Mutating a helical minibinder against a clostridial UPF0102 protein

A lysine on one of the target's helices stands out at this site, offering a partner both a charged tip and a long hydrocarbon stem. Beyond that helix lie a loop with neighbouring isoleucines and a strand bearing an aspartate. The target is the UPF0102 protein FMM68_12145 from Clostridia, possibly just one domain of it, and the binder is a helical miniprotein of 73 residues. Every structure and outcome here reflects a computational model's view of the complex, and none comes from the bench.

Target sequence: MDTKQIGEFGERAAGKYLADKGYRIIRYNFRLKMGEVDIIAQKDSCIVFVEVKTRKNNLFGEPSEYVNRNKQMRIRKAAACYTDIINNDVRFDVIEVFYEQRGAEMAVKKINHIENAF

Starting binder sequence: NEREELRERAKELMRELRRELKRAQQNGDDPAKIDAIKTLMALILETAQTPDPATKRKEARAIRDALEEIIKQ

That lysine is the target's Lys77. In the starting model, the binder's second helix lies across it, with Asp35 forming a salt bridge and Thr39 a hydrogen bond, while the first helix faces the target's Ile86 and Asp89. Each candidate makes a single mutation in the reference, the best design up to that point, and is judged against it.

We begin with asparagine in place of the binder's Arg61, and the modelled interaction is essentially unchanged. This position is in the third helix, and neither side chain keeps up any contact with the target. The binder's Gln49 does pick up a hydrogen bond to the target's Arg76, but with no evident benefit. The reference keeps its arginine.

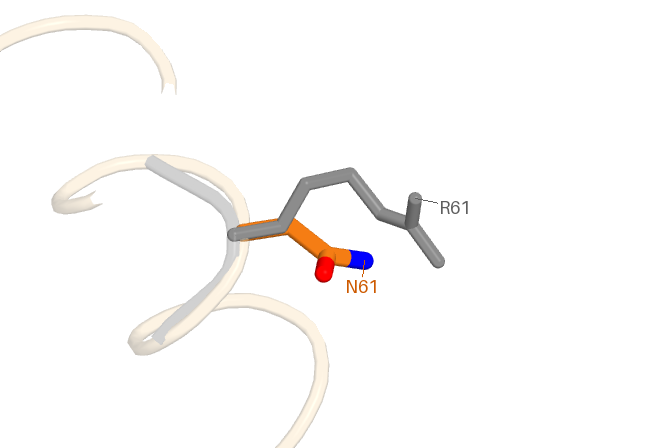
Asparagine in place of Arg61, with the old side chain gray and the new one orange; target residues, blue in these close-ups, are too distant to appear here. Throughout, dashed lines are the polar contacts of just the one model drawn; only those that persist from model to model count as bonds in the text.

With tyrosine in place of Lys11, in the first helix, the candidate is predicted to bind much worse. The lysine only grazes the target's Ile86, and with tyrosine the model cannot place the binder reliably. Perhaps a flexible chain can bend around the isoleucine loop where a rigid ring cannot, though without a trustworthy structure that remains a guess. Lys11 stays.

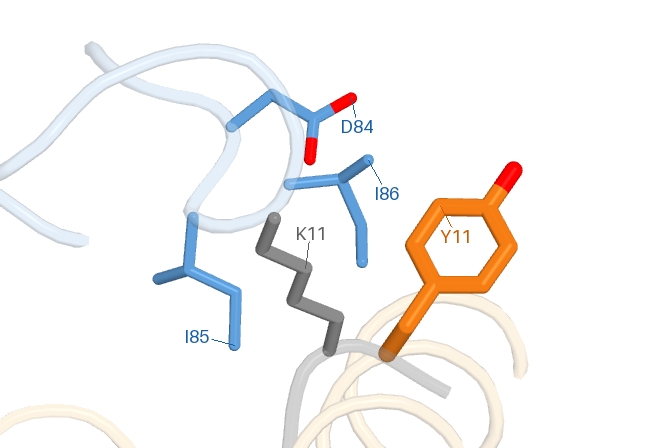
Tyrosine in place of Lys11, beside the target's Asp84, Ile85 and Ile86.

Tryptophan in place of Arg7, one turn earlier in the same helix, makes the modelled interaction weaker. The arginine forms a salt bridge with the target's Asp89, and the mutant has no dependable docked arrangement. An indole ring brings bulk but no positive charge, so losing the ion pair is a plausible cause. The mutation is dropped.

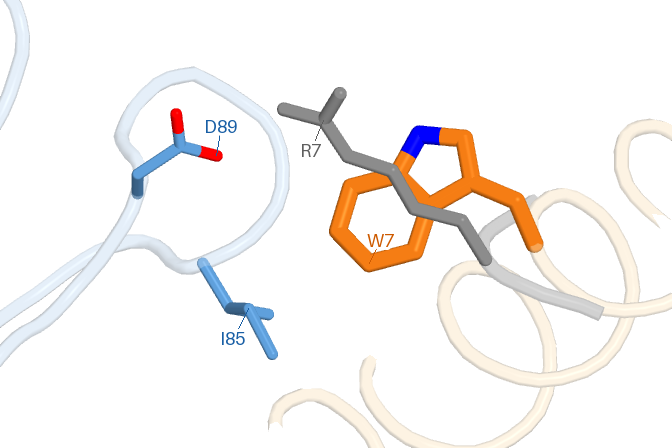
Tryptophan in place of Arg7, with the target's Ile85 and Asp89.

Next comes alanine in place of Thr39, in the second helix, which is far inferior by the score. The threonine hydroxyl hydrogen-bonds to the target's Lys77, and once it is gone the position of the whole binder becomes uncertain. Alanine is the better helix former, so I suspect the cost lies at the interface, in the lost hydrogen bond and perhaps the lost snugness of the branched side chain. Thr39 is retained.

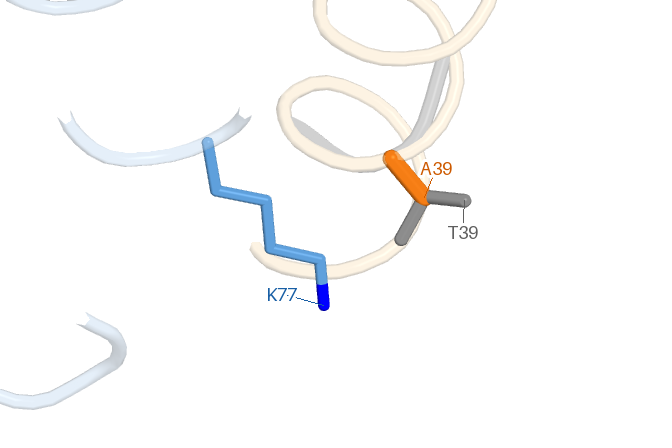
Alanine in place of Thr39, with the variant laid onto the earlier design's pose near the target's Lys77.

When the binder takes phenylalanine in place of Ala42, the modelled interaction gets much weaker. The alanine methyl, also on the second helix, nestles against the target's Arg76 and Lys77, whereas the phenylalanine version yields no convincing complex. The helices seem to approach so closely here that a ring would push them apart. The reference is unchanged.

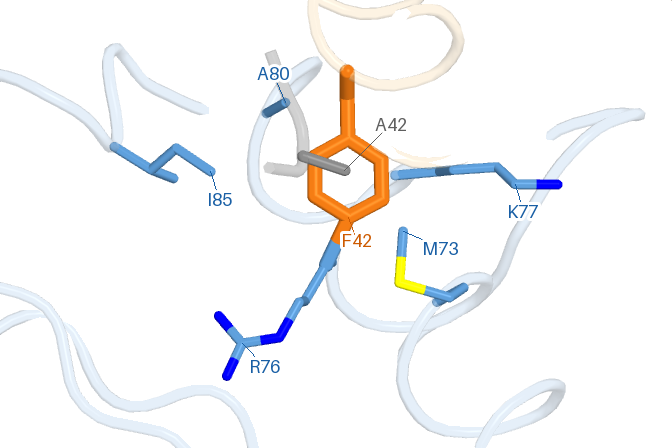
Phenylalanine in place of Ala42, among the target's Met73, Arg76, Lys77, Ala80 and Ile85.

Leucine in place of Ala48, further along the second helix, gives a candidate predicted to bind better. Alanine has no lasting contact with the target, while leucine just reaches Ile85. One aliphatic side chain meeting another is reasonable chemistry, but the touch is so light that it hardly explains the gain. This candidate becomes the reference.

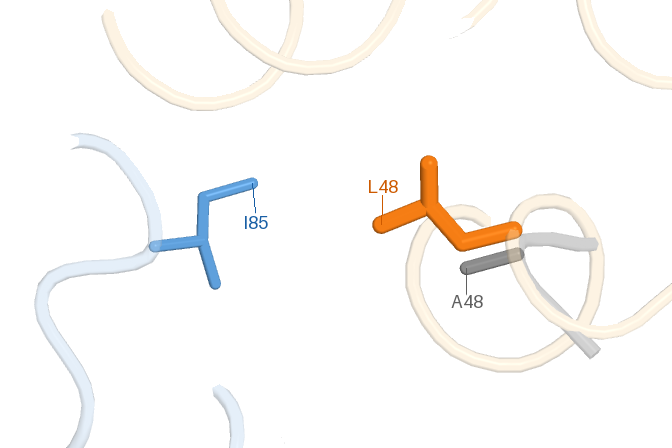
Leucine in place of Ala48, near the target's Ile85.

The following candidate has lysine in place of Arg18, in the first helix, and is superior by the score. In the current reference, the arginine hydrogen-bonds to the backbone of the target's Ala80, Cys81 and Thr83, where the helix ends and the loop begins. Lysine bonds to the Thr83 backbone alone. Carbonyl oxygens exposed at the end of a helix welcome a positive group, and the compact ammonium may sit there more comfortably than a broad guanidinium, but the contacts themselves do not account for the improvement. Lys18 joins Leu48 in the reference.

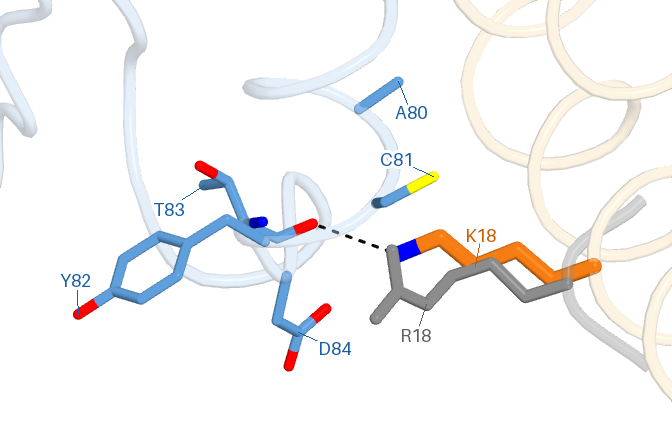
Lysine in place of Arg18, alongside the target's Ala80, Cys81, Tyr82, Thr83 and Asp84.

Alanine in place of Arg3 is predicted to bind about as well as the reference. At the very start of the first helix, neither residue engages the target in any sustained way, so the long charged side chain appears dispensable for the interface. With nothing gained, Arg3 remains.

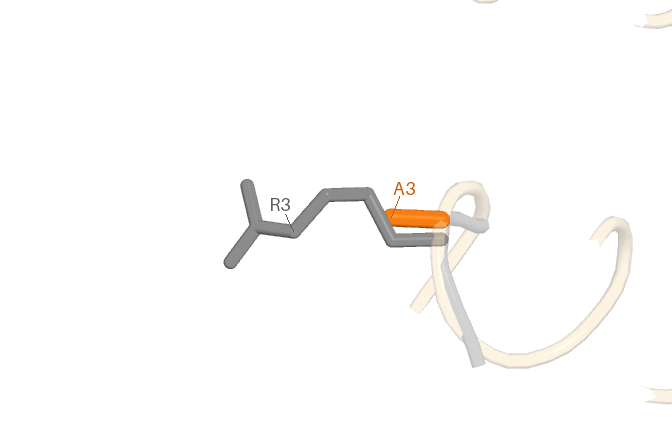
Alanine in place of Arg3, with no target residue near enough to be drawn.

Putting phenylalanine in place of Leu48 leaves the candidate far inferior by the score. Where leucine brushes the target's Ile85, the ring rests properly against it, so a fuller contact accompanies a poorer result. The ring may be too large or stiff to fit without disturbing the neighbouring helices, although the contacts do not show this. Leucine is kept.

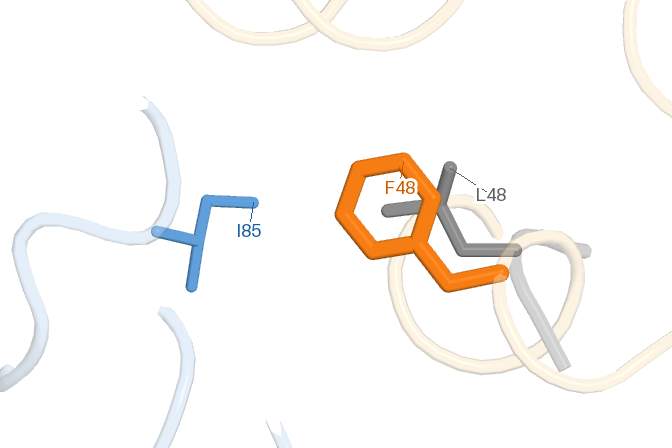
Phenylalanine in place of Leu48, next to the target's Ile85.

With methionine in place of Leu48, the modelled interaction gets weaker. Methionine makes no persistent contact with the target, and the first helix changes its hold as well. The binder's Met14 moves from the target's Ile85 to Ile86, and Lys18 gives up its hydrogen bond to the Thr83 backbone to lie against Ile86. Position 48 may therefore influence how the rest of the binder meets the loop. Leu48 stays in the reference.

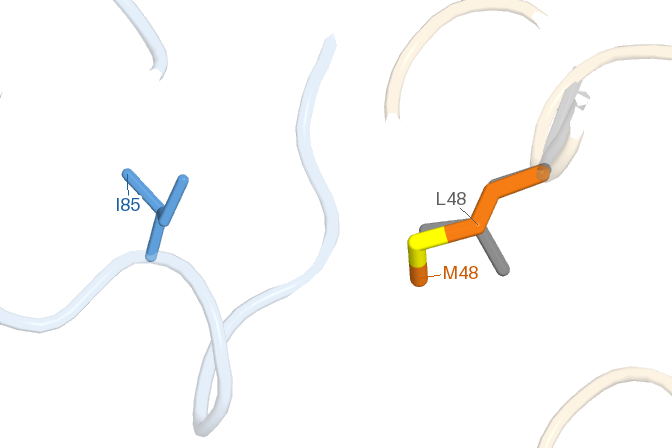
Methionine in place of Leu48, shown with the target's Ile85.

Serine in place of Asp30 comes out level by the score. The residue is in the loop between the binder's first and second helices, and neither aspartate nor serine holds on to the target. Removing a negative charge here seems immaterial, and the mutation is not carried forward.

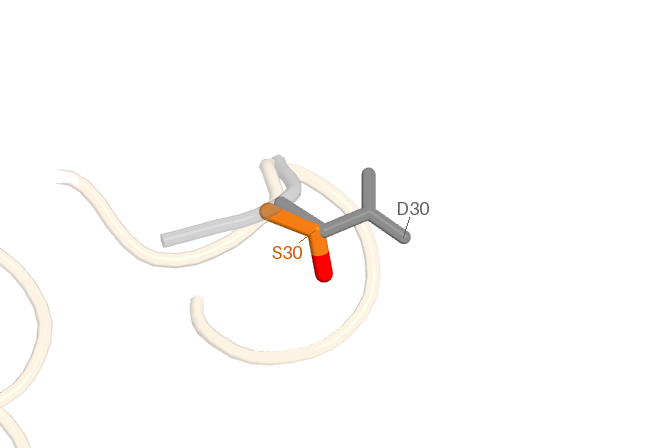
Serine in place of Asp30, with no target residue within drawing range.

For serine in place of Glu12, the modelled interaction stays much as it was. Although this first-helix position is next in sequence to Lys11, it has no regular partner on the target before or after. A helix turns about a hundred degrees per residue, so immediate neighbours can face quite different surroundings. Glu12 is left alone.

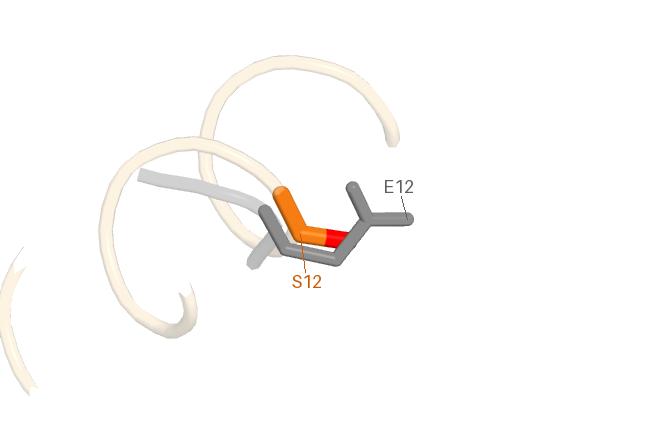
Serine in place of Glu12, with no target residue close enough to show.

Isoleucine in place of Lys38, early in the second helix, makes the modelled interaction stronger. The lysine lies against the target's Met34 and Cys81, a nonpolar setting that makes little use of its charge. Isoleucine keeps those contacts and also reaches Lys77. It probably suits the sulfur-bearing side chains and the lysine's stem better, and it removes a positive charge from beside a positive target residue. The new reference carries Lys18, Ile38 and Leu48.

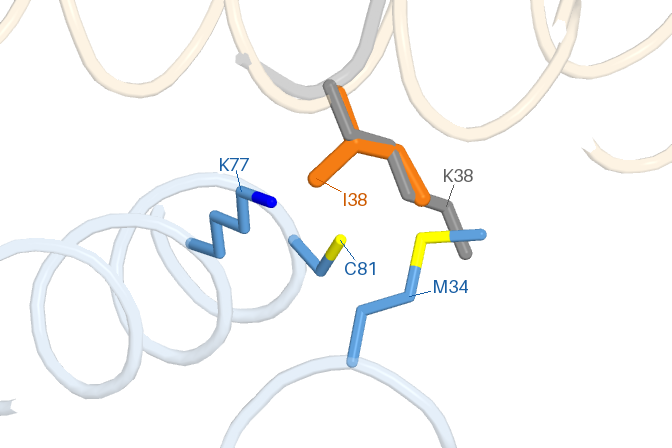
Isoleucine in place of Lys38, with the target's Met34, Lys77 and Cys81.

A candidate with lysine in place of Ala42 is predicted to bind far worse. Alanine's close fit against the target's Arg76 and Lys77 gives way to a complex the model cannot settle on. Repulsion from those basic residues may contribute, but neutral phenylalanine also fares badly here, so lack of room is the simpler inference covering both. Ala42 is kept.

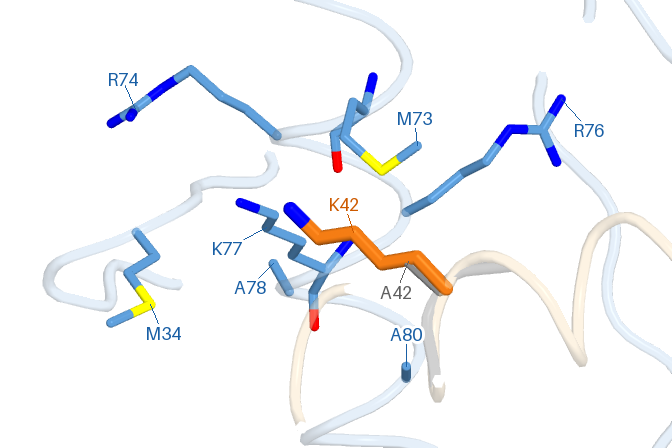
Lysine in place of Ala42, with the variant laid onto the earlier design's pose near the target's Met73, Arg76, Lys77 and Ala80.

Restoring alanine in place of Leu48 makes no real difference by the score. The faint contact with the target's Ile85 disappears at no apparent cost, which tempers the earlier result for leucine. Its advantage may depend on the background, now that Lys18 and Ile38 are present, or may never have been robust. The reference continues with leucine.

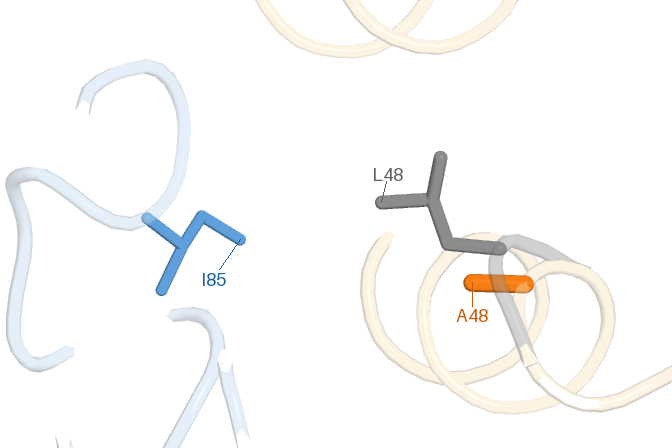
Alanine in place of Leu48, near the target's Ile85.

With lysine in place of Arg7, the binder is predicted to bind neither better nor worse. Lysine preserves the salt bridge to the target's Asp89. Set beside the tryptophan result, this suggests that the position needs a positive charge on a flexible arm, and that either basic residue can supply it. Arg7 is retained.

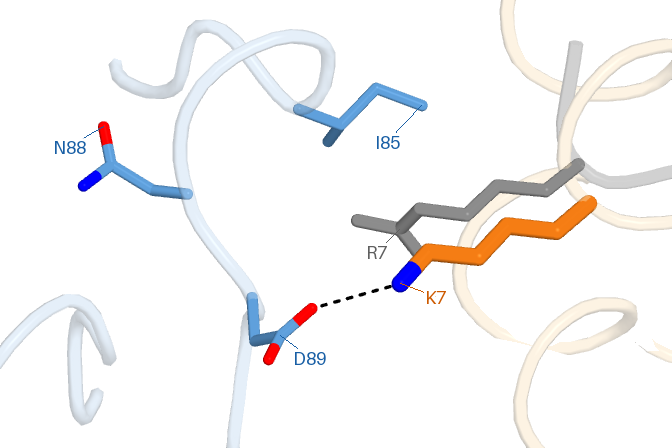
Lysine in place of Arg7, with the target's Ile85, Asn88 and Asp89.

The best design overall thus has lysine in place of Arg18, isoleucine in place of Lys38 and leucine in place of Ala48. It is predicted to bind far better than the starting binder, and the model is confident about its interface.

Final binder sequence: NEREELRERAKELMRELKRELKRAQQNGDDPAKIDAIITLMALILETLQTPDPATKRKEARAIRDALEEIIKQ

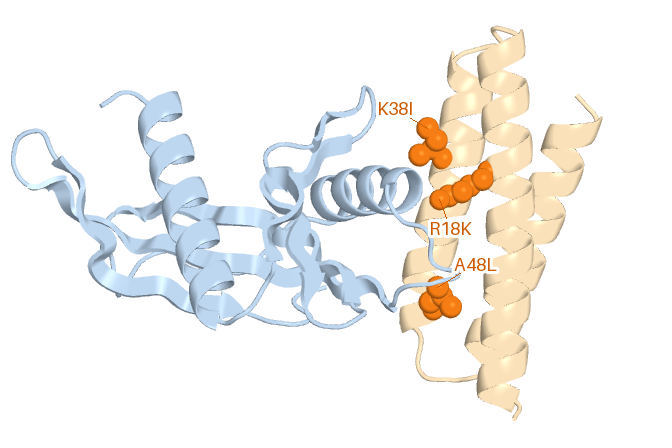
The whole final complex, with the target pale blue, the binder pale orange and the side chains that differ from the start as orange spheres.

The predictions favor a binder that surrounds the target's Lys77 with complementary chemistry: a carboxylate at binder position 35, a threonine hydroxyl at 39, a branched hydrophobe at 38 that also covers Met34 and Cys81, and a side chain as small as alanine at 42. On the same helix in the final model, the binder's Met41 and Leu45 cover the target's Ala80, Leu43 meets Met73, Glu46 pairs with Arg69, and Gln49 hydrogen-bonds to Arg76 while lying against Phe92. Like Asp35, these are never mutated, so their importance rests on the structure alone.

On the first helix, the predictions favor arginine or lysine at 7 for the target's Asp89, and lysine at 18 for the backbone of Ala80 and Thr83. Between them, the binder's Lys11, Met14 and Arg15 lay flexible chains over the target's Ile85 and Ile86. Position 48 accepts leucine or alanine, and the mutations tried at 3, 12, 30 and 61 matter little. What the predictions discourage is an aromatic ring at 7, 11, 42 or 48, lysine at 42, methionine at 48, and trimming Thr39 to alanine.